Scientist: An arginine in a loop marks this site on the toxin VapC, from the TACK group, where most of the surface is helical. Here are the sequences.

Target: MDKGSKKREVEVLDASSIGILLGKMREKAVELLEGMITLDLAVYELGNLIWKEFFLKEKISRSEALDRAGDLAKVLGLMNLEKLRKEEDVKGAMMLAADLGLTFYDASYLYIAKSRNAILITEDGELLEKAKEAGVRAISAEEYLRARKLPS

Starting minibinder, with three helices: DDDDDDDDDDFFLSFLSEGVATILITAAKDLYRRGGNPRLIRRLIRILKASNASSEVRAFLSR

The predicted pose of the binder on its target:
């Protein structure tokens, strides 16, 4: 008998919201992020932030950039990474992008949230508003933490 | 809460600067002490074994 008493909310995070939860929650983020969904796109988005610190801003060394890339992989190993593979999924994300005036990147996160009946966690104000138009619940990382009574 | 609005990327980058292995070890010890979530503890151990780089990680895994 399936039990409705276990209220596991399904969450999809974009790259920026992952970063914010990590920074604000630190070790407590480990238990929080476990099992949450993101796209493999987040690997590239967050990896590019590390690359900018190294190559453009010259704030970290090459060896530090490599270490941080490994650490990114450790963190994302806690999550469920999804990919857009099927024709219908790529088309579905493109339709959301076209209908709502979103970038394909934002529309891809929205599409996965819609497909999984998940709450979308994002810092992007435009994406927060457009998610409502698509029938997807969306909140910021800070609102998510506040709703769960977790320290910011 | 000064300037938090300007630097969303800084939360992520600051988190990485402190070394993720130590953070994962702290979380695993805390979970173990609370008697909770053995699947997550095993996942953390698996992640740490793949990296097995520092003496702190090796000491933790030997227990």
């Amino acid at each position: 008998m399936d039990k409705g008493s276990k209220k596991r909310e399904v969450e999809v995070l974009d790259a920026s919201s992952i970063g914010i939860l990590l920074g604000k929650m630190r070790e407590k983020a480990v238990e929080l992020l476990e099992g949450m969904i993101t796209l493999d796109l987040a690997v590239y988005e967050l990896g590019n932030l590390i690359w900018k610190e190294f190559f453009l801003k010259e704030k970290i060394s090459r060896s530090e950039a490599l270490d941080r890339a490994g650490d990114l992989a450790k963190v994302l190993g806690l999550m469920n990474l999804e990919k857009l593979r099927k024709e219908e999924d790529v088309k579905g994300a493109m339709m959301l992008a076209a209908d709502l005036g979103l970038t394909f990147y934002d529309a891809s996160y929205l599409y996965i949230a819609k497909s999984r009946n998940a709450i979308l966690i994002t810092e992007d104000g435009e994406l927060l508003e457009k998610a409502k138009e698509a029938g997807v619940r969306a909140i910021s990382a800070e609102e998510y933490l506040r709703a769960r009574k977790l320290p910011s | 809460d000064d300037d938090d609005d300007d630097d969303d990327d800084d939360f992520f980058l600051s988190f990485l600067s402190e070394g993720v292995a130590t953070i994962l070890i702290t979380a695993a010890k805390d979970l173990y002490r609370r008697g909770g979530n053995p699947r997550l503890i095993r996942r953390l151990i698996r992640i740490l074994k793949a990296s097995n780089a520092s003496s702190e990680v090796r000491a933790f895994l030997s227990r």

Colleague: That arginine is the target's R26. Every structure and change in binding here is a computational prediction, with no measurement behind it.

Scientist: The first step makes the binder swaps L40R and I47W. What happens?

Colleague: The design ranks far lower. In binder helix 3, L40 lies against target V30, E31 and E34, and I47 against target K74, G77 and L78. The variant cannot be placed reliably, so I can only infer that the larger side chains fit poorly. The start remains the best design so far.

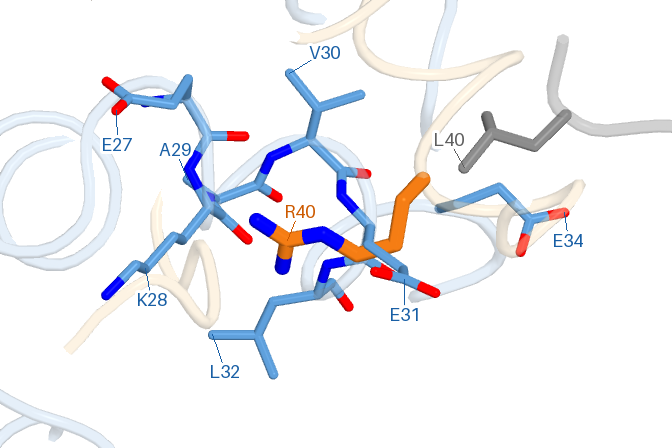
L40R, laid onto the earlier pose near target V30, E31 and E34, with the old side chain gray, the new one orange and target residues blue. Dashes in these pictures mark polar contacts in a single prediction; only those that persist from model to model count as bonds in the text.

Scientist: What about F12V, E18V and A27Q?

Colleague: Predicted affinity is much lower. In binder helix 1, F12 nestles among target L22, L46, L49, I50 and L72, and E18 forms a salt bridge with target R26. In helix 2, A27 meets target V30. No dependable pose emerges, but the valines would give up both hydrophobic bulk and a charge pair.

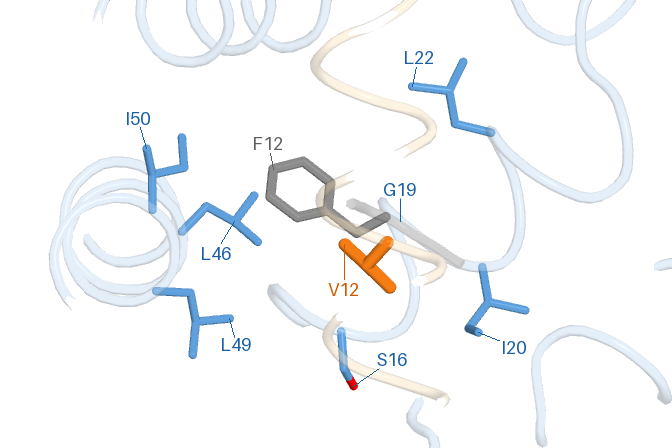
F12V among target L22, L46, L49 and I50.

Scientist: And D8P, T26R and R43K?

Colleague: The modelled interface improves, and all three carry forward. In helix 1, P8 removes a negative charge near target E123 and rests on target S16 and I20. In helix 2, binder R26 pairs with target E27, where threonine had no lasting contact. In helix 3, K43 keeps the salt bridge to target E34 but loses a hydrogen bond to target G77. Better charge matching may explain the gain.

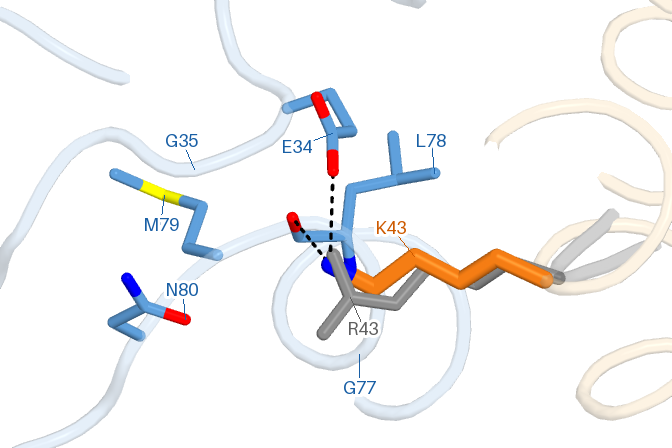
R43K beside target E34, G77 and L78.

Scientist: How do D9Q, L13Q and A21V fare on that design?

Colleague: They are expected to hurt. In helix 1, D9 and L13 lean on target L49, and L13 also on target E53, whereas the glutamines only graze the surface. Binder V21 gains contact with target K74, but binder L16 loses its packing on target D71, and binder V20 its backbone hydrogen bond there. Those losses may outweigh the addition.

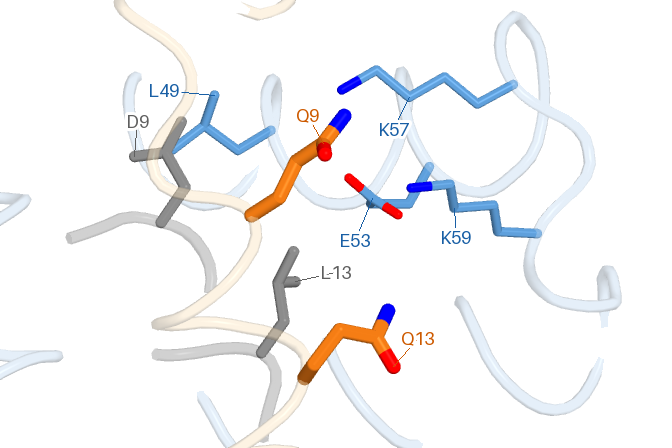
L13Q and D9Q near target L49, E53 and K57.

Scientist: What comes of L16D, I23V and L24V?

Colleague: The modelled interface deteriorates sharply, leaving no trustworthy pose. Binder L16 sits against target I50, R68 and D71, so aspartate would put an acid beside a hydrophobic residue and another acid. The valines also shorten helix 2 side chains that touch target E27 and K74.

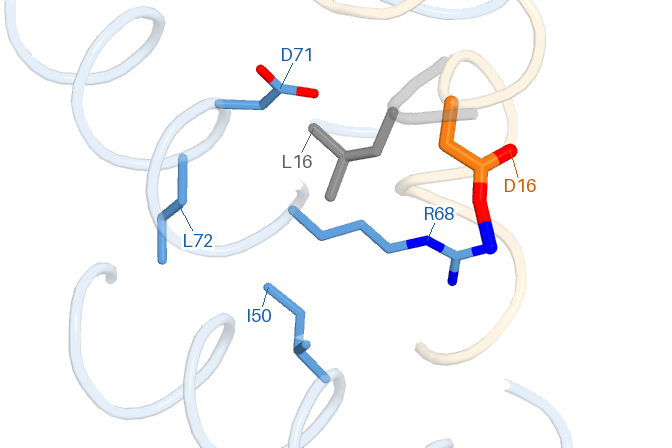
L16D near target I50, R68 and D71.

Scientist: Suppose the swaps are F11Q, V20A and L31M.

Colleague: Predicted affinity is about the same, so none is kept. In helix 1, Q11 retains contact with target I20 and G23 and hydrogen-bonds to the backbone of target K24, which also gains a salt bridge to binder D6. In helix 2, A20 holds target D71 but lets go of K74 and V75, while M31 touches target E31 as leucine does. Gains and losses may cancel.

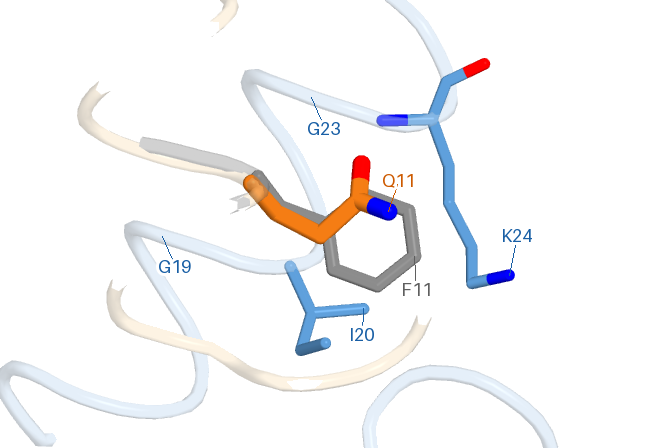
F11Q beside target I20, G23 and K24.

Scientist: And V20A with L24F?

Colleague: That pair is predicted to strengthen binding and joins the best design so far. Binder L24 reaches only target K74, but F24 spreads across target V30, K74, V75 and L78. Binder A20 keeps its backbone hydrogen bond to target D71. The ring plausibly covers this hydrophobic patch better, perhaps with room from the smaller alanine, though neither swap is tested alone.

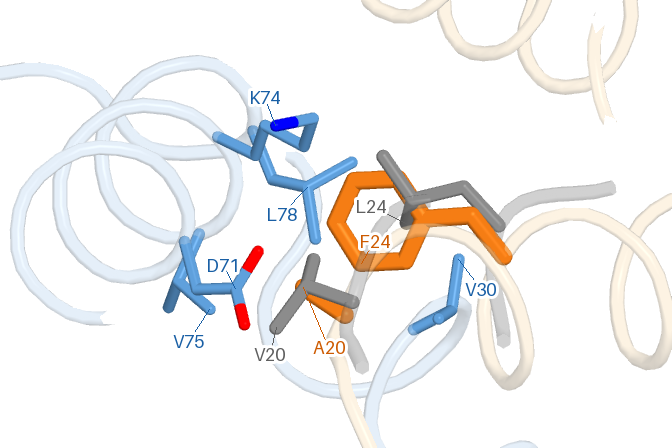
V20A and L24F with target V30, D71, K74, V75 and L78.

Scientist: What do F15E, E18Y and I23W do?

Colleague: They are expected to hurt badly. Binder F15 covers target L22 and V75, binder E18 pairs with target R26, and binder I23 lies along target R26 and E27. The variant's placement is uncertain, but a buried charge, a lost salt bridge and a bulky tryptophan could each contribute.

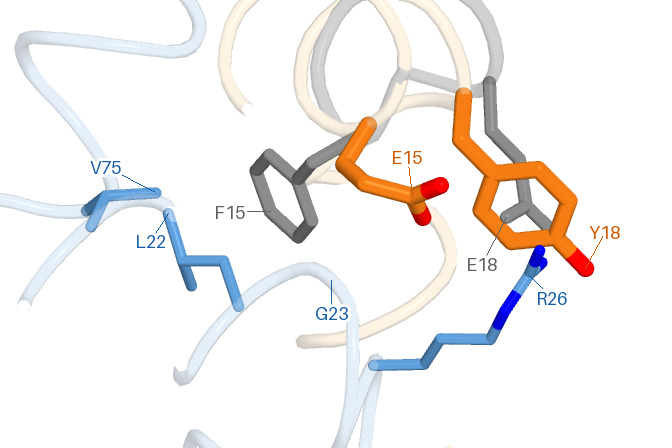
F15E and E18Y near target L22, R26 and V75.

Scientist: How about F11Q with S17E?

Colleague: This step ranks higher, and both swaps stay. Binder Q11 touches target I20 and G23 without phenylalanine's packing on K24, and binder F12 loses target G19. Position 17, in helix 1, only brushes target R68 before and after. The contacts don't explain the gain.

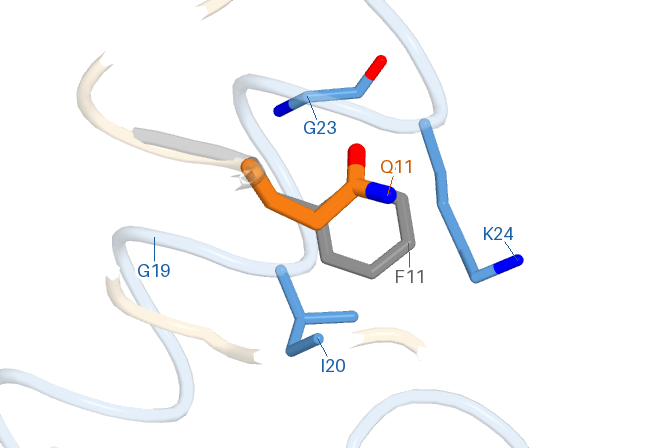
F11Q with target G19, I20, G23 and K24.

Scientist: What follows from K43R and N52G?

Colleague: Predicted affinity is lower. Binder R43 keeps the salt bridge to target E34 and regains a hydrogen bond to the backbone of target G77, while loop position 52 has no stable contact either way. Glycine might loosen the loop, but the contacts show no cause.

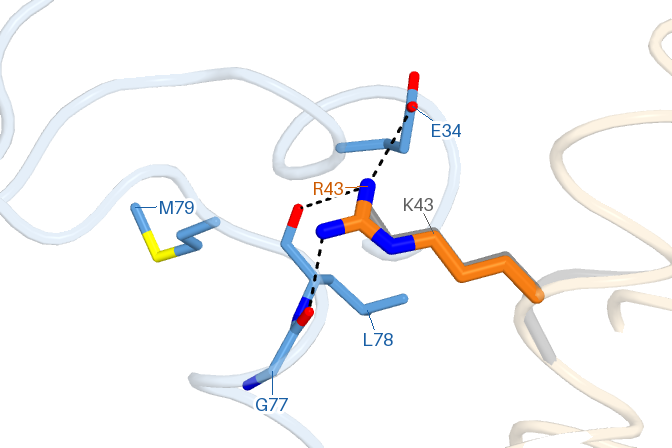
K43R near target E34, G77 and L78.

Scientist: And D6N with L31P?

Colleague: These are predicted to weaken binding greatly, and no reliable pose results. Asparagine removes the charge that binder loop residue D6 offers target K24. Binder L31 rests on target E31 from within helix 2, which proline could disrupt because it lacks a backbone amide hydrogen.

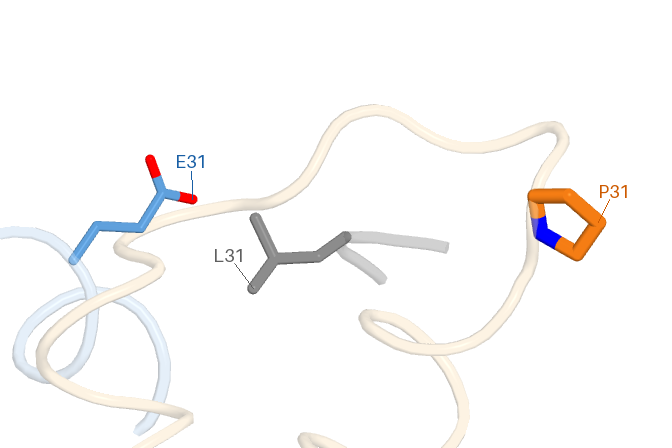
L31P, laid onto the earlier pose beside target E31.

Scientist: Where do Q11E, F15Y and A27I land?

Colleague: They rank far lower. All three keep their neighbors, but binder S14 loses its hydrogen bonding to target R26, binder I23 slips off that arginine, and binder E18 comes close to the like-charged target E27. Disturbance around the target's loop may be the cost, with no single swap clearly responsible.

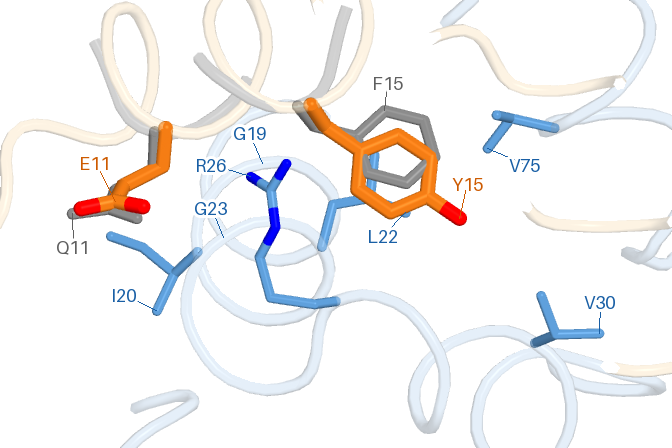
F15Y and Q11E near target I20, L22, R26 and V75.

Scientist: What about D6G, F12L and E17A?

Colleague: The modelled interface deteriorates. Binder F12 spans target L22, L46, I50 and L72, whereas leucine reaches only L46. Binder G6 cannot pair with target K24, and position 17 still just skims target R68. An underfilled pocket and the missing salt bridge are both plausible causes.

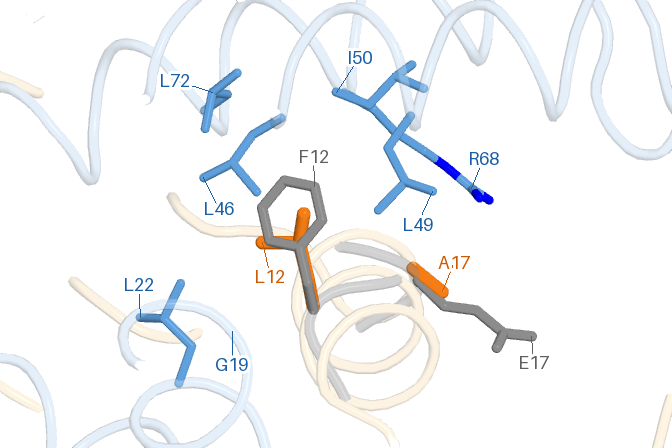
F12L and E17A with target L22, L46, I50, R68 and L72.

Scientist: How do Y32R, N37R and A53R compare?

Colleague: They are expected to help, and all enter the best design so far. In a binder loop, N37 has no steady partner, but R37 forms salt bridges with target E31 and E34. Binder positions 32 and 53 make no lasting contact before or after. That points to R37 complementing this acidic edge, although the added positive charge overall could matter too.

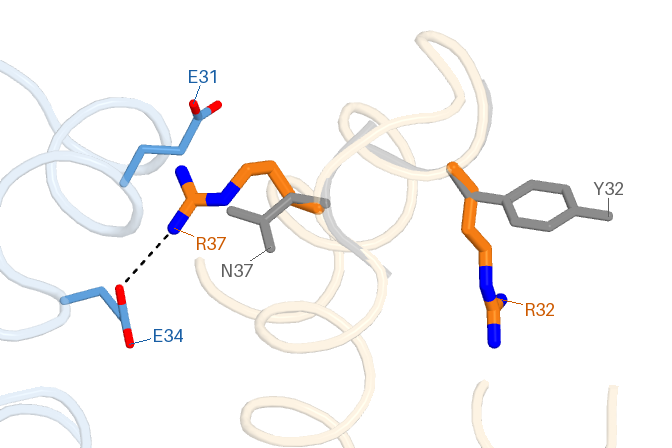
N37R and Y32R with target E31 and E34.

Scientist: Take L16N, E17Q and A27R.

Colleague: Predicted affinity is far lower. Binder N16 hydrogen-bonds to the backbone of target R68 but gives up leucine's contact with target I50 and D71. Binder Q17 settles against that arginine too. Binder R27 pairs with target E31, while binder R37 loses that same partner. The new polar contacts seem a poor trade for hydrophobic packing.

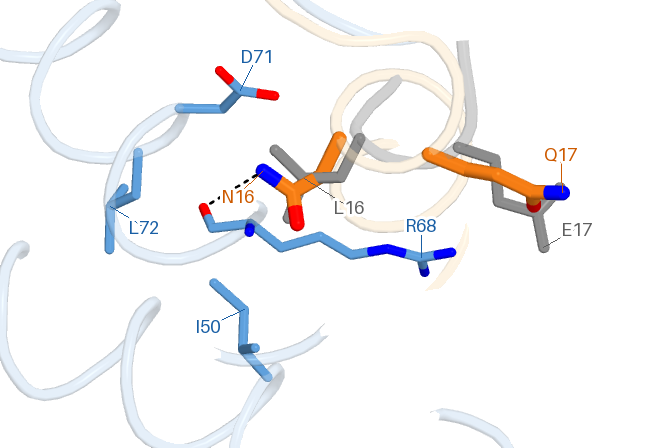
L16N and E17Q near target I50, R68 and D71.

Scientist: What happens with D9Q and I25L?

Colleague: The design ranks lower. Binder Q9 touches target L49 just as aspartate does, and position 25 in helix 2 has no steady target contact either way, so the contacts offer no explanation. Both steps containing D9Q rank lower, though it always has company.

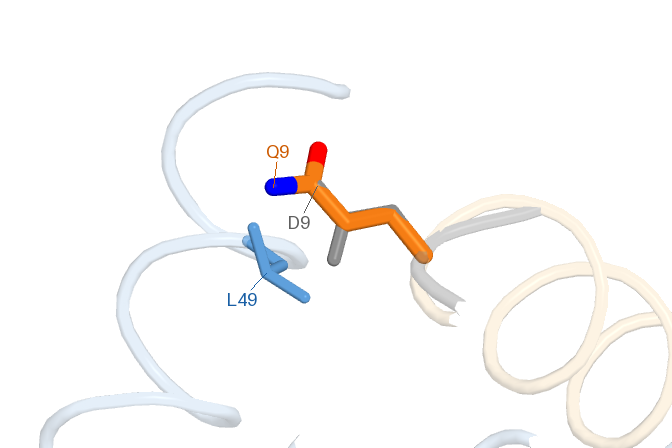
D9Q beside target L49.

Scientist: And D6W, L13D and R26S?

Colleague: Together they are predicted to weaken binding. Binder W6 lies across target I20, K24, E142 and L145 but forfeits the salt bridge to K24. Binder D13 puts an acid beside target E53, and binder S26 trades a salt bridge to target E27 for a hydrogen bond. Binder F12 also loses target L72. Poorer charge matching may outweigh the tryptophan's extra packing.

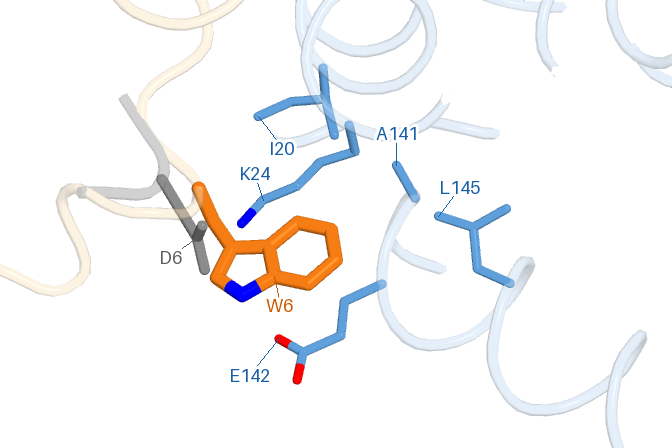
D6W among target I20, K24, E142 and L145.

Scientist: What of L13Q and L31M?

Colleague: The ranking is essentially unchanged, and neither is kept. Binder Q13 stays against target E53 and adds hydrogen bonds to target R68 and the backbone of target L49. Binder M31 preserves the contact with target E31. Both positions appear to tolerate these uncharged replacements.

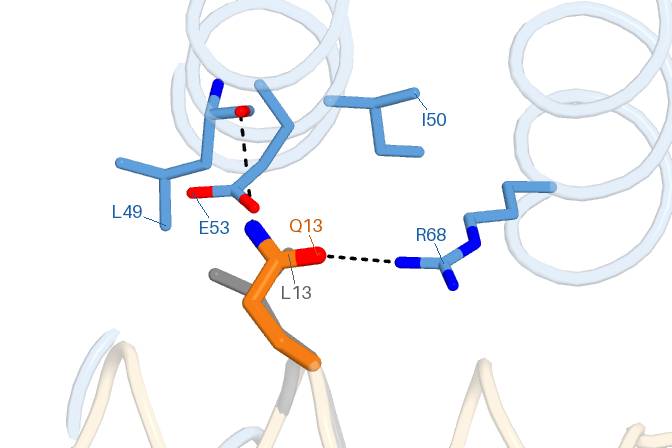
L13Q near target L49, E53 and R68.

Scientist: Which design is best overall?

Colleague: The one carrying D8P, F11Q, S17E, V20A, L24F, T26R, Y32R, N37R, R43K and A53R. It ranks far higher than the start, and its interface is predicted with confidence.

Final sequence: DDDDDDDPDDQFLSFLEEGAATIFIRAAKDLRRRGGRPRLIRKLIRILKASNRSSEVRAFLSR

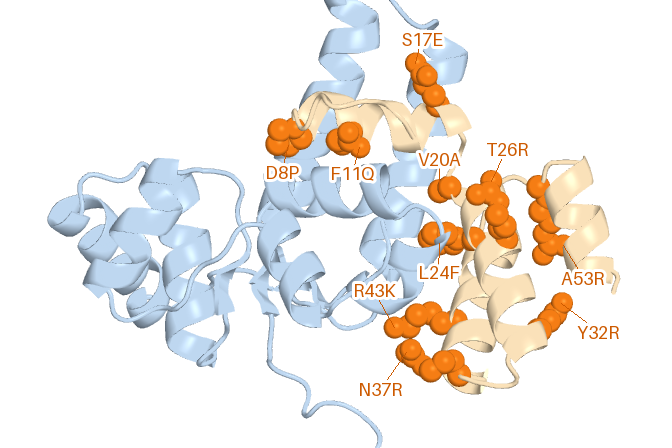
The whole final complex, with the target pale blue, the binder pale orange and side chains that differ from the start as orange spheres.

Scientist: So what does this target want from a binder?

Colleague: The predictions favor a hydrophobic center bordered by matched charges, though grouped swaps make each position's role an inference. In the center, they favor binder F12 against target L22, L46, I50 and L72, binder F15 against target L22 and V75, and binder L16 against target I50. A small residue at binder 20, its backbone bonded to target D71, goes well with an aromatic at 24 covering target V30, V75 and L78. Aliphatic L40 and I47 complete the packing from helix 3.

Around that center, they favor acids at binder 6 and 18 for target K24 and R26, and bases at binder 26, 37 and 43 for target E27, E31 and E34. Binder positions 11 and 13 can take glutamine.

They disfavor designs that shrink binder F12, make F15 or L16 more polar, enlarge A27, or put bulkier residues at 40 and 47 together. The same goes for an acid beside target E53 or a proline inside binder helix 2. Extra contacts alone do not ensure higher predicted affinity, especially when they come at the expense of central packing or an existing salt bridge.